# Fitting a nanobody to a strand and its neighbouring helices

An exposed protein strand poses two chemical problems at once. Its backbone offers hydrogen bonds only to a partner with the right geometry, while the side chains around it mix greasy patches with charges that are costly to pull out of water. Our target, a plasmid stabilization protein from Candidatus Magasanikbacteria, presents such a strand alongside helices.

Target sequence: MHIFFHRVYLKRFHRLSPFIKRLTERTIQIFKENPFDPRLHNHVLHGSMNGRRAISVTHEVRIIFEEKDSHTIILFLDIGRHDQVY

Starting nanobody: QVQLVESGGGLVQAGDSLRVSCAGSGFTFEDNAMGWFRQAPGKEREFVASIFLERLTDYADSVRGRFTISRDNAESMMYLQMNSLKPEDTAVYYCAASRESFWGSDDEELYDYWGQGTQVTVSS

Computed backbone of the complex, before any changes:
Amino acid sequence: MHIFFHRVYLKRFHRLSPFIKRLTERTIQIFKENPFDPRLHNHVLHGSMNGRRAISVTHEVRIIFEEKDSHTIILFLDIGRHDQVY
Amino acid sequence: QVQLVESGGGLVQAGDSLRVSCAGSGFTFEDNAMGWFRQAPGKEREFVASIFLERLTDYADSVRGRFTISRDNAESMMYLQMNSLKPEDTAVYYCAASRESFWGSDDEELYDYWGQGTQVTVSS
Repeated sequence: MHIFFHRVYLKRFHRLSPFIKRLTERTIQIFKENPFDPRLHNHVLHGSMNGRRAISVTHEVRIIFEEKDSHTIILFLDIGRHDQVY
Repeated sequence: QVQLVESGGGLVQAGDSLRVSCAGSGFTFEDNAMGWFRQAPGKEREFVASIFLERLTDYADSVRGRFTISRDNAESMMYLQMNSLKPEDTAVYYCAASRESFWGSDDEELYDYWGQGTQVTVSS
């Protein structure tokens, strides 16, 4: 599994608190080991976000991503609070 | 105008430690994937370690637990701390950087910029 990071994701990631940045990096490590770990709450998105998925860093902070080419390539598109990324 | 310059290679004995360094210029380290590769005589260049952001690291199985990659974005430096060195670690060590932001790949084709290499020789 290879994870690429969109410019929007990186911009918003760098504005997060140091604590949330550390939790985010740990969440990504869990995701690489098992993308469907129950702690991640990995689920499909719909509507204007169709074709995308989300995982949870905290109960408020989400990563928006999509899967490409046999699910071995992951693109992290966005990160932020639920009301900022949906 | 991206430049990567390795330093810190040398001759050591088996069991010793050595730290190699990579100085970067012409780009911002923060959002670029970086890594170390090595090439022993007569062999293909192989992945050693990679780093993205502060803590997204990966290691080849042959070095896991012995080598530690780190970087200092403020100083534009990347490091490889090599402990418990073995004769099999003898190689030219290359630092590399990508224009891409990624983690979890050992594919050298993802790296756009390469240093000249530094020789590490571990005597038996």

Nothing here is measured: every structure and every effect on binding is a model's prediction. Residues are numbered sequentially along each chain, without an antibody numbering scheme.

The nanobody begins with all three binding loops engaged. CDR1 meets the target's Leu10 and His14, CDR2 lies against the helices, and CDR3 pairs with the strand from His2 to Phe5. Each step mutates the template, meaning the best design so far, and is compared with it. Mutations always refer to the binder.

## Step 1: F52Y, E54H and G104V

With F52Y, E54H and G104V, the binder is predicted to bind much less tightly. In the template, Phe52 rests on target Phe5 and Leu10, while Glu54 and Gly104 make backbone hydrogen bonds to target Glu25 and His2. The variant has no reliable pose. A hydroxyl in a greasy patch could be costly, as could replacing flexible glycine with branched valine.

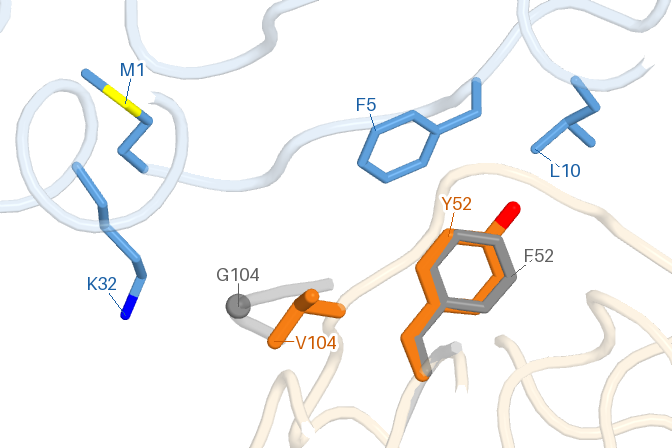
F52Y and G104V on the template's pose near target Phe5, Leu10 and Lys32, with old side chains gray, new ones orange and target residues blue. Dashes in these pictures mark polar contacts in a single prediction; the description keeps to bonds found in a majority of the models.

## Step 2: L53K, F102D and S105G

Here's what L53K, F102D and S105G do in the model: they lower affinity sharply. Leu53 and Phe102 normally cover target Phe13 and Phe4, and Ser105 touches target His2. No dependable placement emerges, perhaps because two charges replace hydrophobic groups facing aromatic rings.

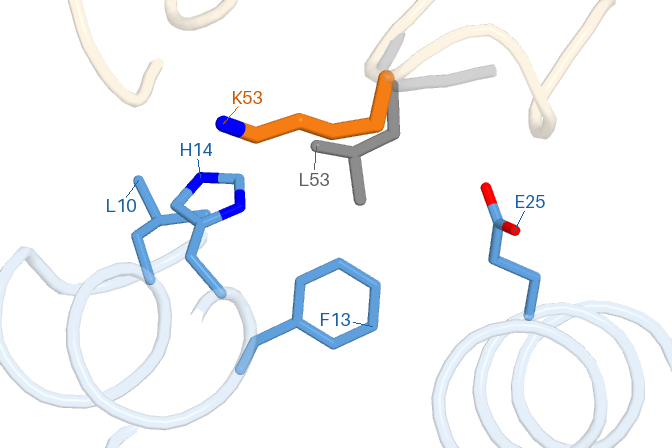
L53K on the template's pose, near target Leu10, Phe13, His14 and Glu25.

## Step 3: D31N, F52L and R55Q

Given D31N, F52L and R55Q, the model expects greatly diminished binding. The mutations neutralize Asp31, which hydrogen-bonds to target His14, remove the ring at 52, and give up Arg55's salt bridge to target Glu25. Without a trustworthy pose, these losses cannot be weighed separately.

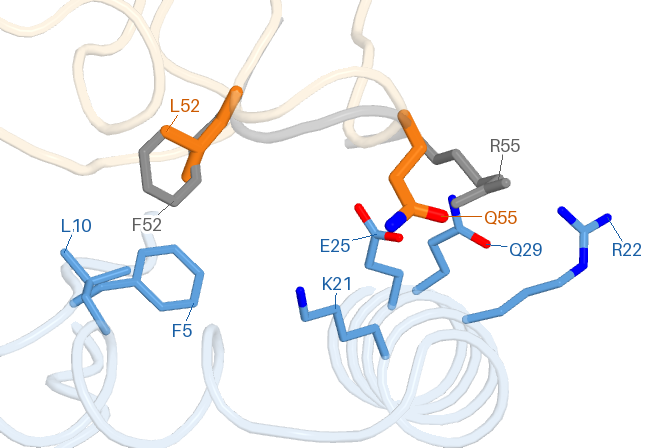
R55Q and F52L on the template's pose, near target Phe5, Leu10, Arg22 and Glu25.

## Step 4: L53V and G104L

Note that L53V and G104L are expected to weaken the complex considerably. Val53 only grazes target Phe13 and Glu25. Leu104 keeps the backbone bond to target His2 and adds contact with Ile3 and Lys32. Elsewhere, Glu30 loses its hydrogen bond to target His14, and Glu54 and Arg55 lose backbone bonds to target Glu25. The added bulk may disturb how the loops sit.

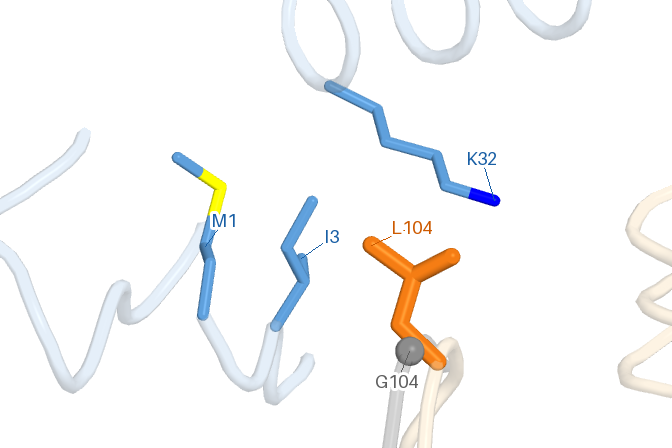
G104L beside target Met1, Ile3 and Lys32.

## Step 5: E30S and F52H

Under E30S and F52H, the predicted interaction is strongly disfavoured, and the binder's position becomes uncertain. Serine may lack Glu30's reach toward target His14. Histidine keeps a ring at 52, but a polar one, plausibly a poor match for target Phe5 and Leu10.

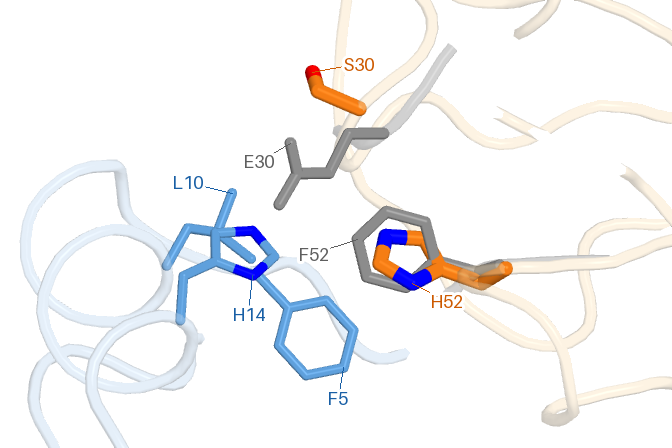
F52H and E30S on the template's pose, near target Phe5, Leu10 and His14.

## Step 6: F102I and S105A

F102I and S105A modify CDR3, and computed affinity falls steeply. The original residues lie against target Phe4 and His2, and the model cannot place the variant convincingly. Both swaps are chemically mild, and the contacts do not explain the result.

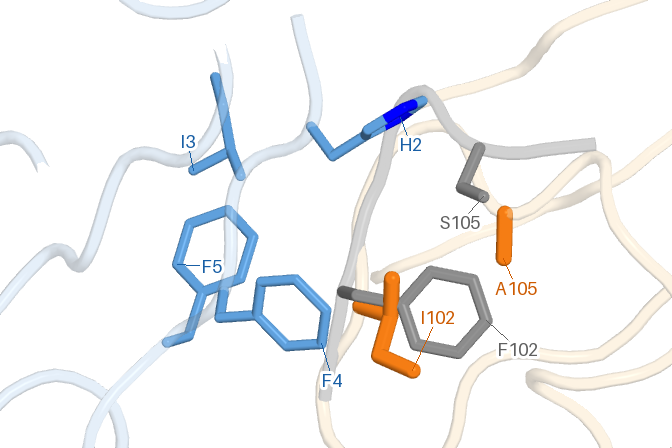
F102I and S105A on the template's pose, along target His2 to Phe5.

## Step 7: E30D and W103K

With E30D and W103K, the modelled binder holds on far less tightly and finds no settled pose. Aspartate shortens the side chain facing target His14. Trp103 spans target Ile3, Ile28, Gln29 and Lys32, so lysine removes a broad hydrophobic surface and brings like charges together, probably the larger cost.

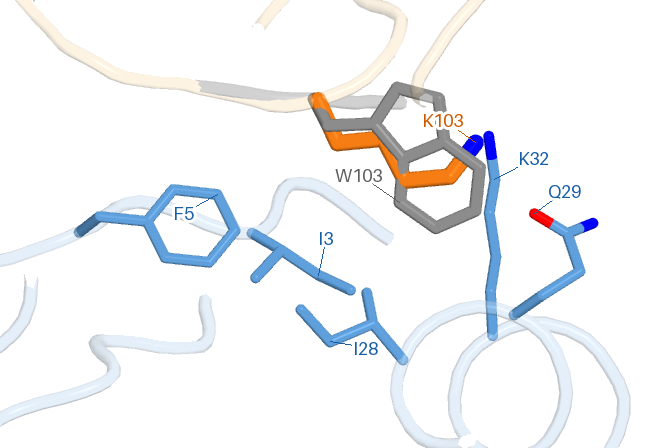
W103K among target Ile3, Phe5, Ile28, Gln29 and Lys32.

## Step 8: F52Y and L56F

Here's the prediction for F52Y and L56F: much lower affinity. Leu56 fits against target Glu25, Ile28 and Gln29, close to where Phe52 meets target Phe5. Enlarging both may crowd this area, although the variant's pose is too doubtful to confirm that.

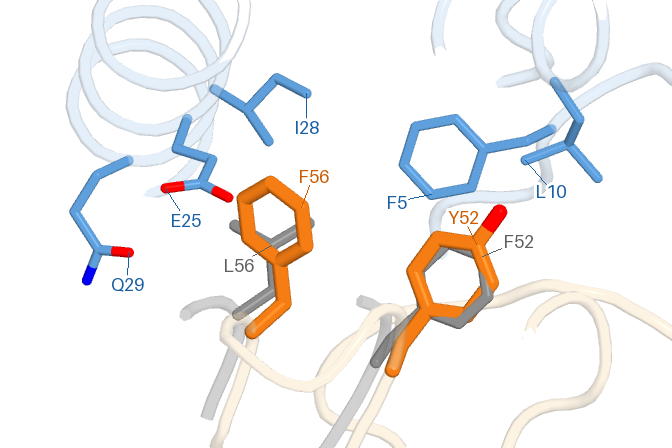
L56F and F52Y near target Phe5, Leu10, Glu25, Ile28 and Gln29.

## Step 9: E30D, R55S and S101H

Given E30D, R55S and S101H, the model expects essentially unaltered binding. Asp30 lets go of target His14, while Asp31 gains packing there. Ser55 trades the salt bridge to target Glu25 for a hydrogen bond, keeps its backbone bonds, and no longer sets a positive charge beside target Arg22. His101 preserves backbone pairing with target Phe5 and reaches Leu10. Gains and losses seem to cancel, and the starting design remains the template.

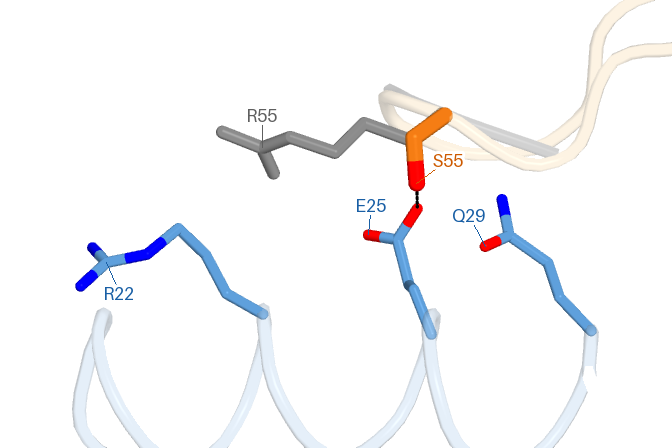
R55S beside target Arg22, Glu25 and Gln29.

## Step 10: R55P and S101Y

Note that R55P and S101Y are predicted to weaken the complex severely, leaving no clear pose. Both positions make backbone bonds, Arg55 to target Glu25 and Gln29, and Ser101 to target Phe5. Proline restricts the backbone and lacks an amide hydrogen, while tyrosine may be too long where histidine fits.

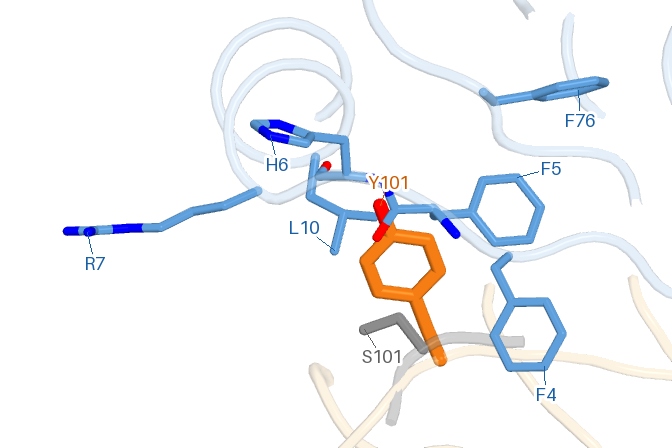
S101Y on the template's pose, near target Phe4, Phe5, Arg7 and Leu10.

## Step 11: G104P and S105D

Under G104P and S105D, binding is heavily disfavoured in the model. Both positions lose target His2, and neither finds a steady new partner. The binder shifts, breaking Glu30's bond to target His14 and Arg55's salt bridge to Glu25 and backbone bond to Gln29. Proline may prevent CDR3 from following the strand.

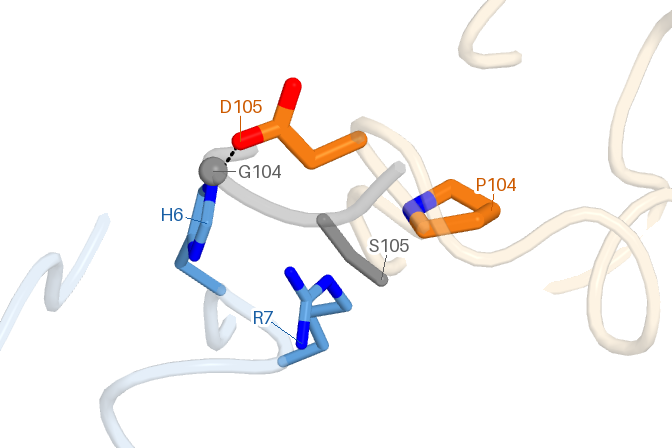
G104P and S105D near target His6 and Arg7, with the old binder laid onto the new pose.

## Step 12: F102P and S105N

F102P and S105N alter the binder, and its predicted affinity plunges. These positions normally touch target Phe4 and His2, but the variant cannot be positioned reliably. Proline sits between the two residues that pair with the target backbone, so it could distort that pairing.

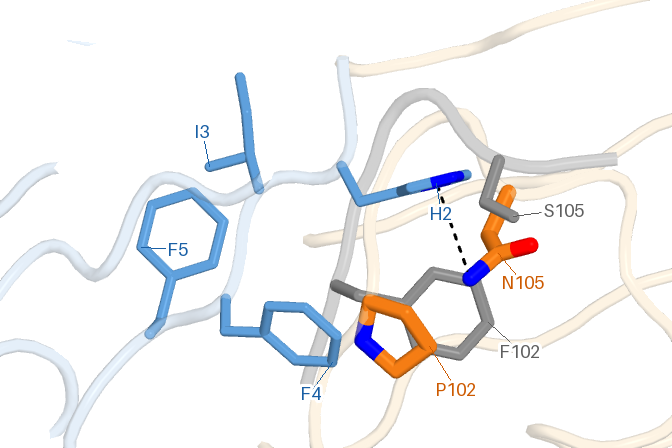
F102P and S105N along target His2 to Phe5.

## Step 13: F52Y and F102D

With F52Y and F102D, the binder is expected to bind far less tightly. Its placement is again unresolved. Polar groups enter two hydrophobic contacts, one with target Phe5 and Leu10, the other with target Phe4, and either could be responsible.

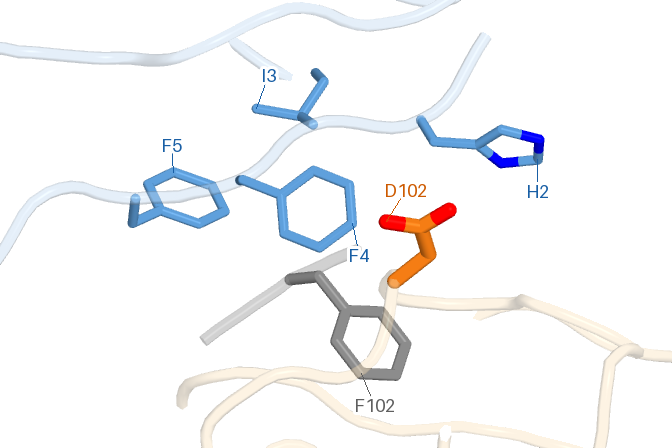
F102D on the template's pose, along target His2 to Phe5.

## Step 14: E30R and E100L

Here's what E30R and E100L do: they raise predicted affinity. Arg30 packs and hydrogen-bonds with target His14 just as glutamate does, suggesting that reach matters more than charge for this contact. Leu100, like Glu100, merely brushes target Phe4. The unchanged contacts do not explain the gain, though removing a charge beside that ring may help. Both mutations enter the template.

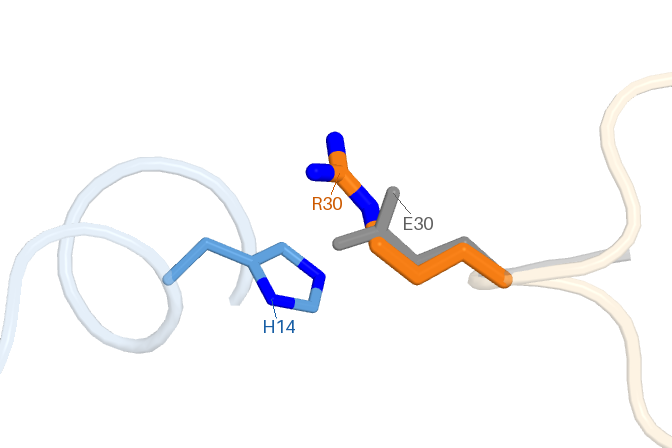
E30R beside target His14.

## Step 15: W103V and S105G

Given W103V and S105G, the model expects diminished binding. Val103 keeps backbone pairing with target Ile3 and touches Phe5 and Lys32, but gives up tryptophan's packing against Ile3, Ile28 and Gln29. Gly105 scarcely meets target His2. Ser101 gains contact with target Phe5, while Glu54 and Arg55 lose backbone bonds to target Glu25. Valine seems too small to bridge strand and helix, and the template stays.

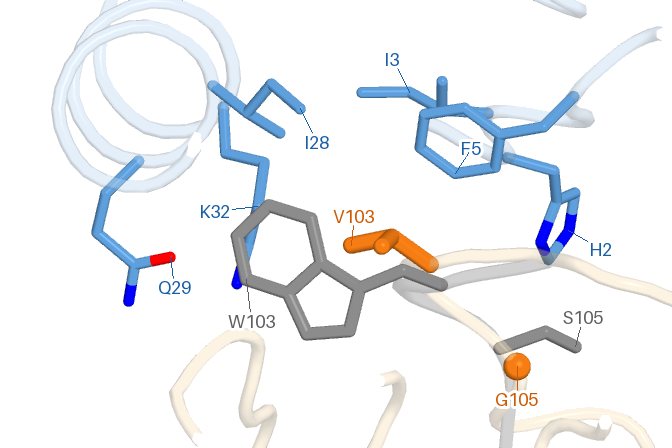
W103V and S105G near target His2, Ile3, Phe5, Ile28 and Lys32.

## Step 16: F102I, W103F and E109S

Note that F102I, W103F and E109S are expected to strengthen the complex. Ile102 covers target His2 as well as Phe4. Phe103 retains all of tryptophan's contacts and adds target Phe5, so a smaller ring apparently suffices. Position 109 has no steady contact before or after. Thr57 gains a backbone bond to target Gln29, and Ser105 leaves target His2.

All three mutations are kept. F102I also appears in step 6, so its effect may depend on the accompanying residues.

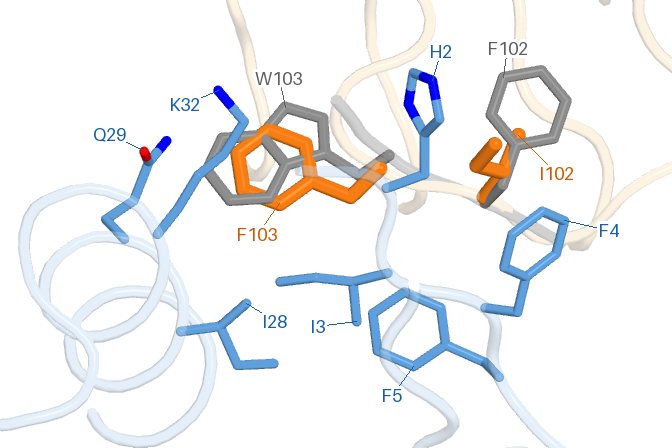
W103F and F102I near target His2, Phe4, Phe5, Ile28 and Lys32.

## Step 17: R30S, D31G and L56Y

Under R30S, D31G and L56Y, the computed interaction is strongly disfavoured, with no credible pose. Both CDR1 side chains that hydrogen-bond to target His14 are removed. Tyrosine may also overfill Leu56's place against target Glu25 and Ile28.

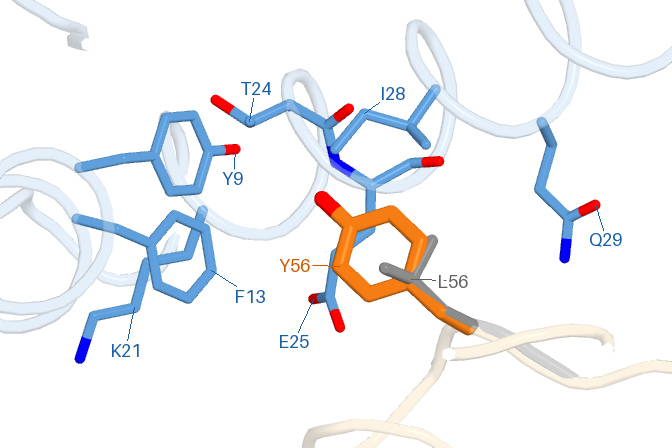
L56Y on the template's pose, near target Phe13, Glu25, Ile28 and Gln29.

## Step 18: L53G and S105A

Through L53G and S105A, the binder's predicted affinity rises. Gly53 gives up target Phe13, and Ala105, like the serine it replaces, has no steady partner. The gains lie nearby: Leu56 reaches target Phe5 and Asp106 hydrogen-bonds to target His2, although Arg55 loses its backbone bond to target Glu25. Glycine may let CDR2 settle differently. Both mutations are kept.

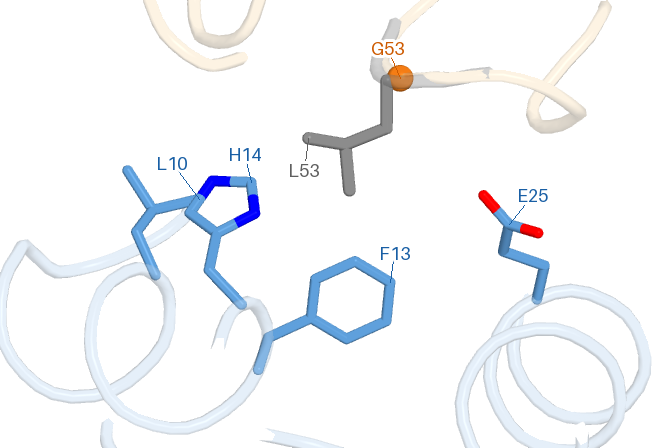
L53G near target Leu10, Phe13, His14 and Glu25.

## The resulting design

The best design carries E30R, L53G, E100L, F102I, W103F, S105A and E109S. It is predicted to bind far better than the starting nanobody, with a confidently modelled interface.

Final sequence: QVQLVESGGGLVQAGDSLRVSCAGSGFTFRDNAMGWFRQAPGKEREFVASIFGERLTDYADSVRGRFTISRDNAESMMYLQMNSLKPEDTAVYYCAASRLSIFGADDESLYDYWGQGTQVTVSS

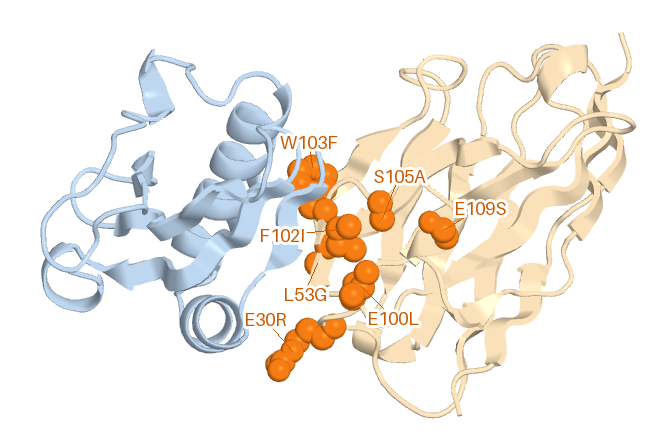
The final complex, with the target pale blue, the binder pale orange and the changed side chains as orange spheres.

## What this target wants

The predictions favor a CDR3 that pairs with the target strand, through the backbones of binder residues 101 and 103 to target Phe5 and Ile3. Position 102 suits a hydrophobic side chain over target Phe4, and 103 an aromatic ring spanning strand and helix. Gly104 and Asp106 hold target His2.

In CDR2, the model favors Phe52 and Leu56 against target Phe5, Leu10 and Ile28. Around them, Arg55 and Asp58 form salt bridges with target Glu25 and Lys32, and Thr57 bonds to target Gln29, though serine at 55 is tolerated in one combination. Contact with target Phe13 appears dispensable. In CDR1, a long polar residue at 30 and Asp31 engage target His14.

The predictions argue against replacing Phe52, larger rings at 56, charges at 102 or 103, substitutions at Gly104, and proline at 55 or 102. Because every step combines mutations, these preferences remain inferences, and no single mutation can claim a gain or loss alone.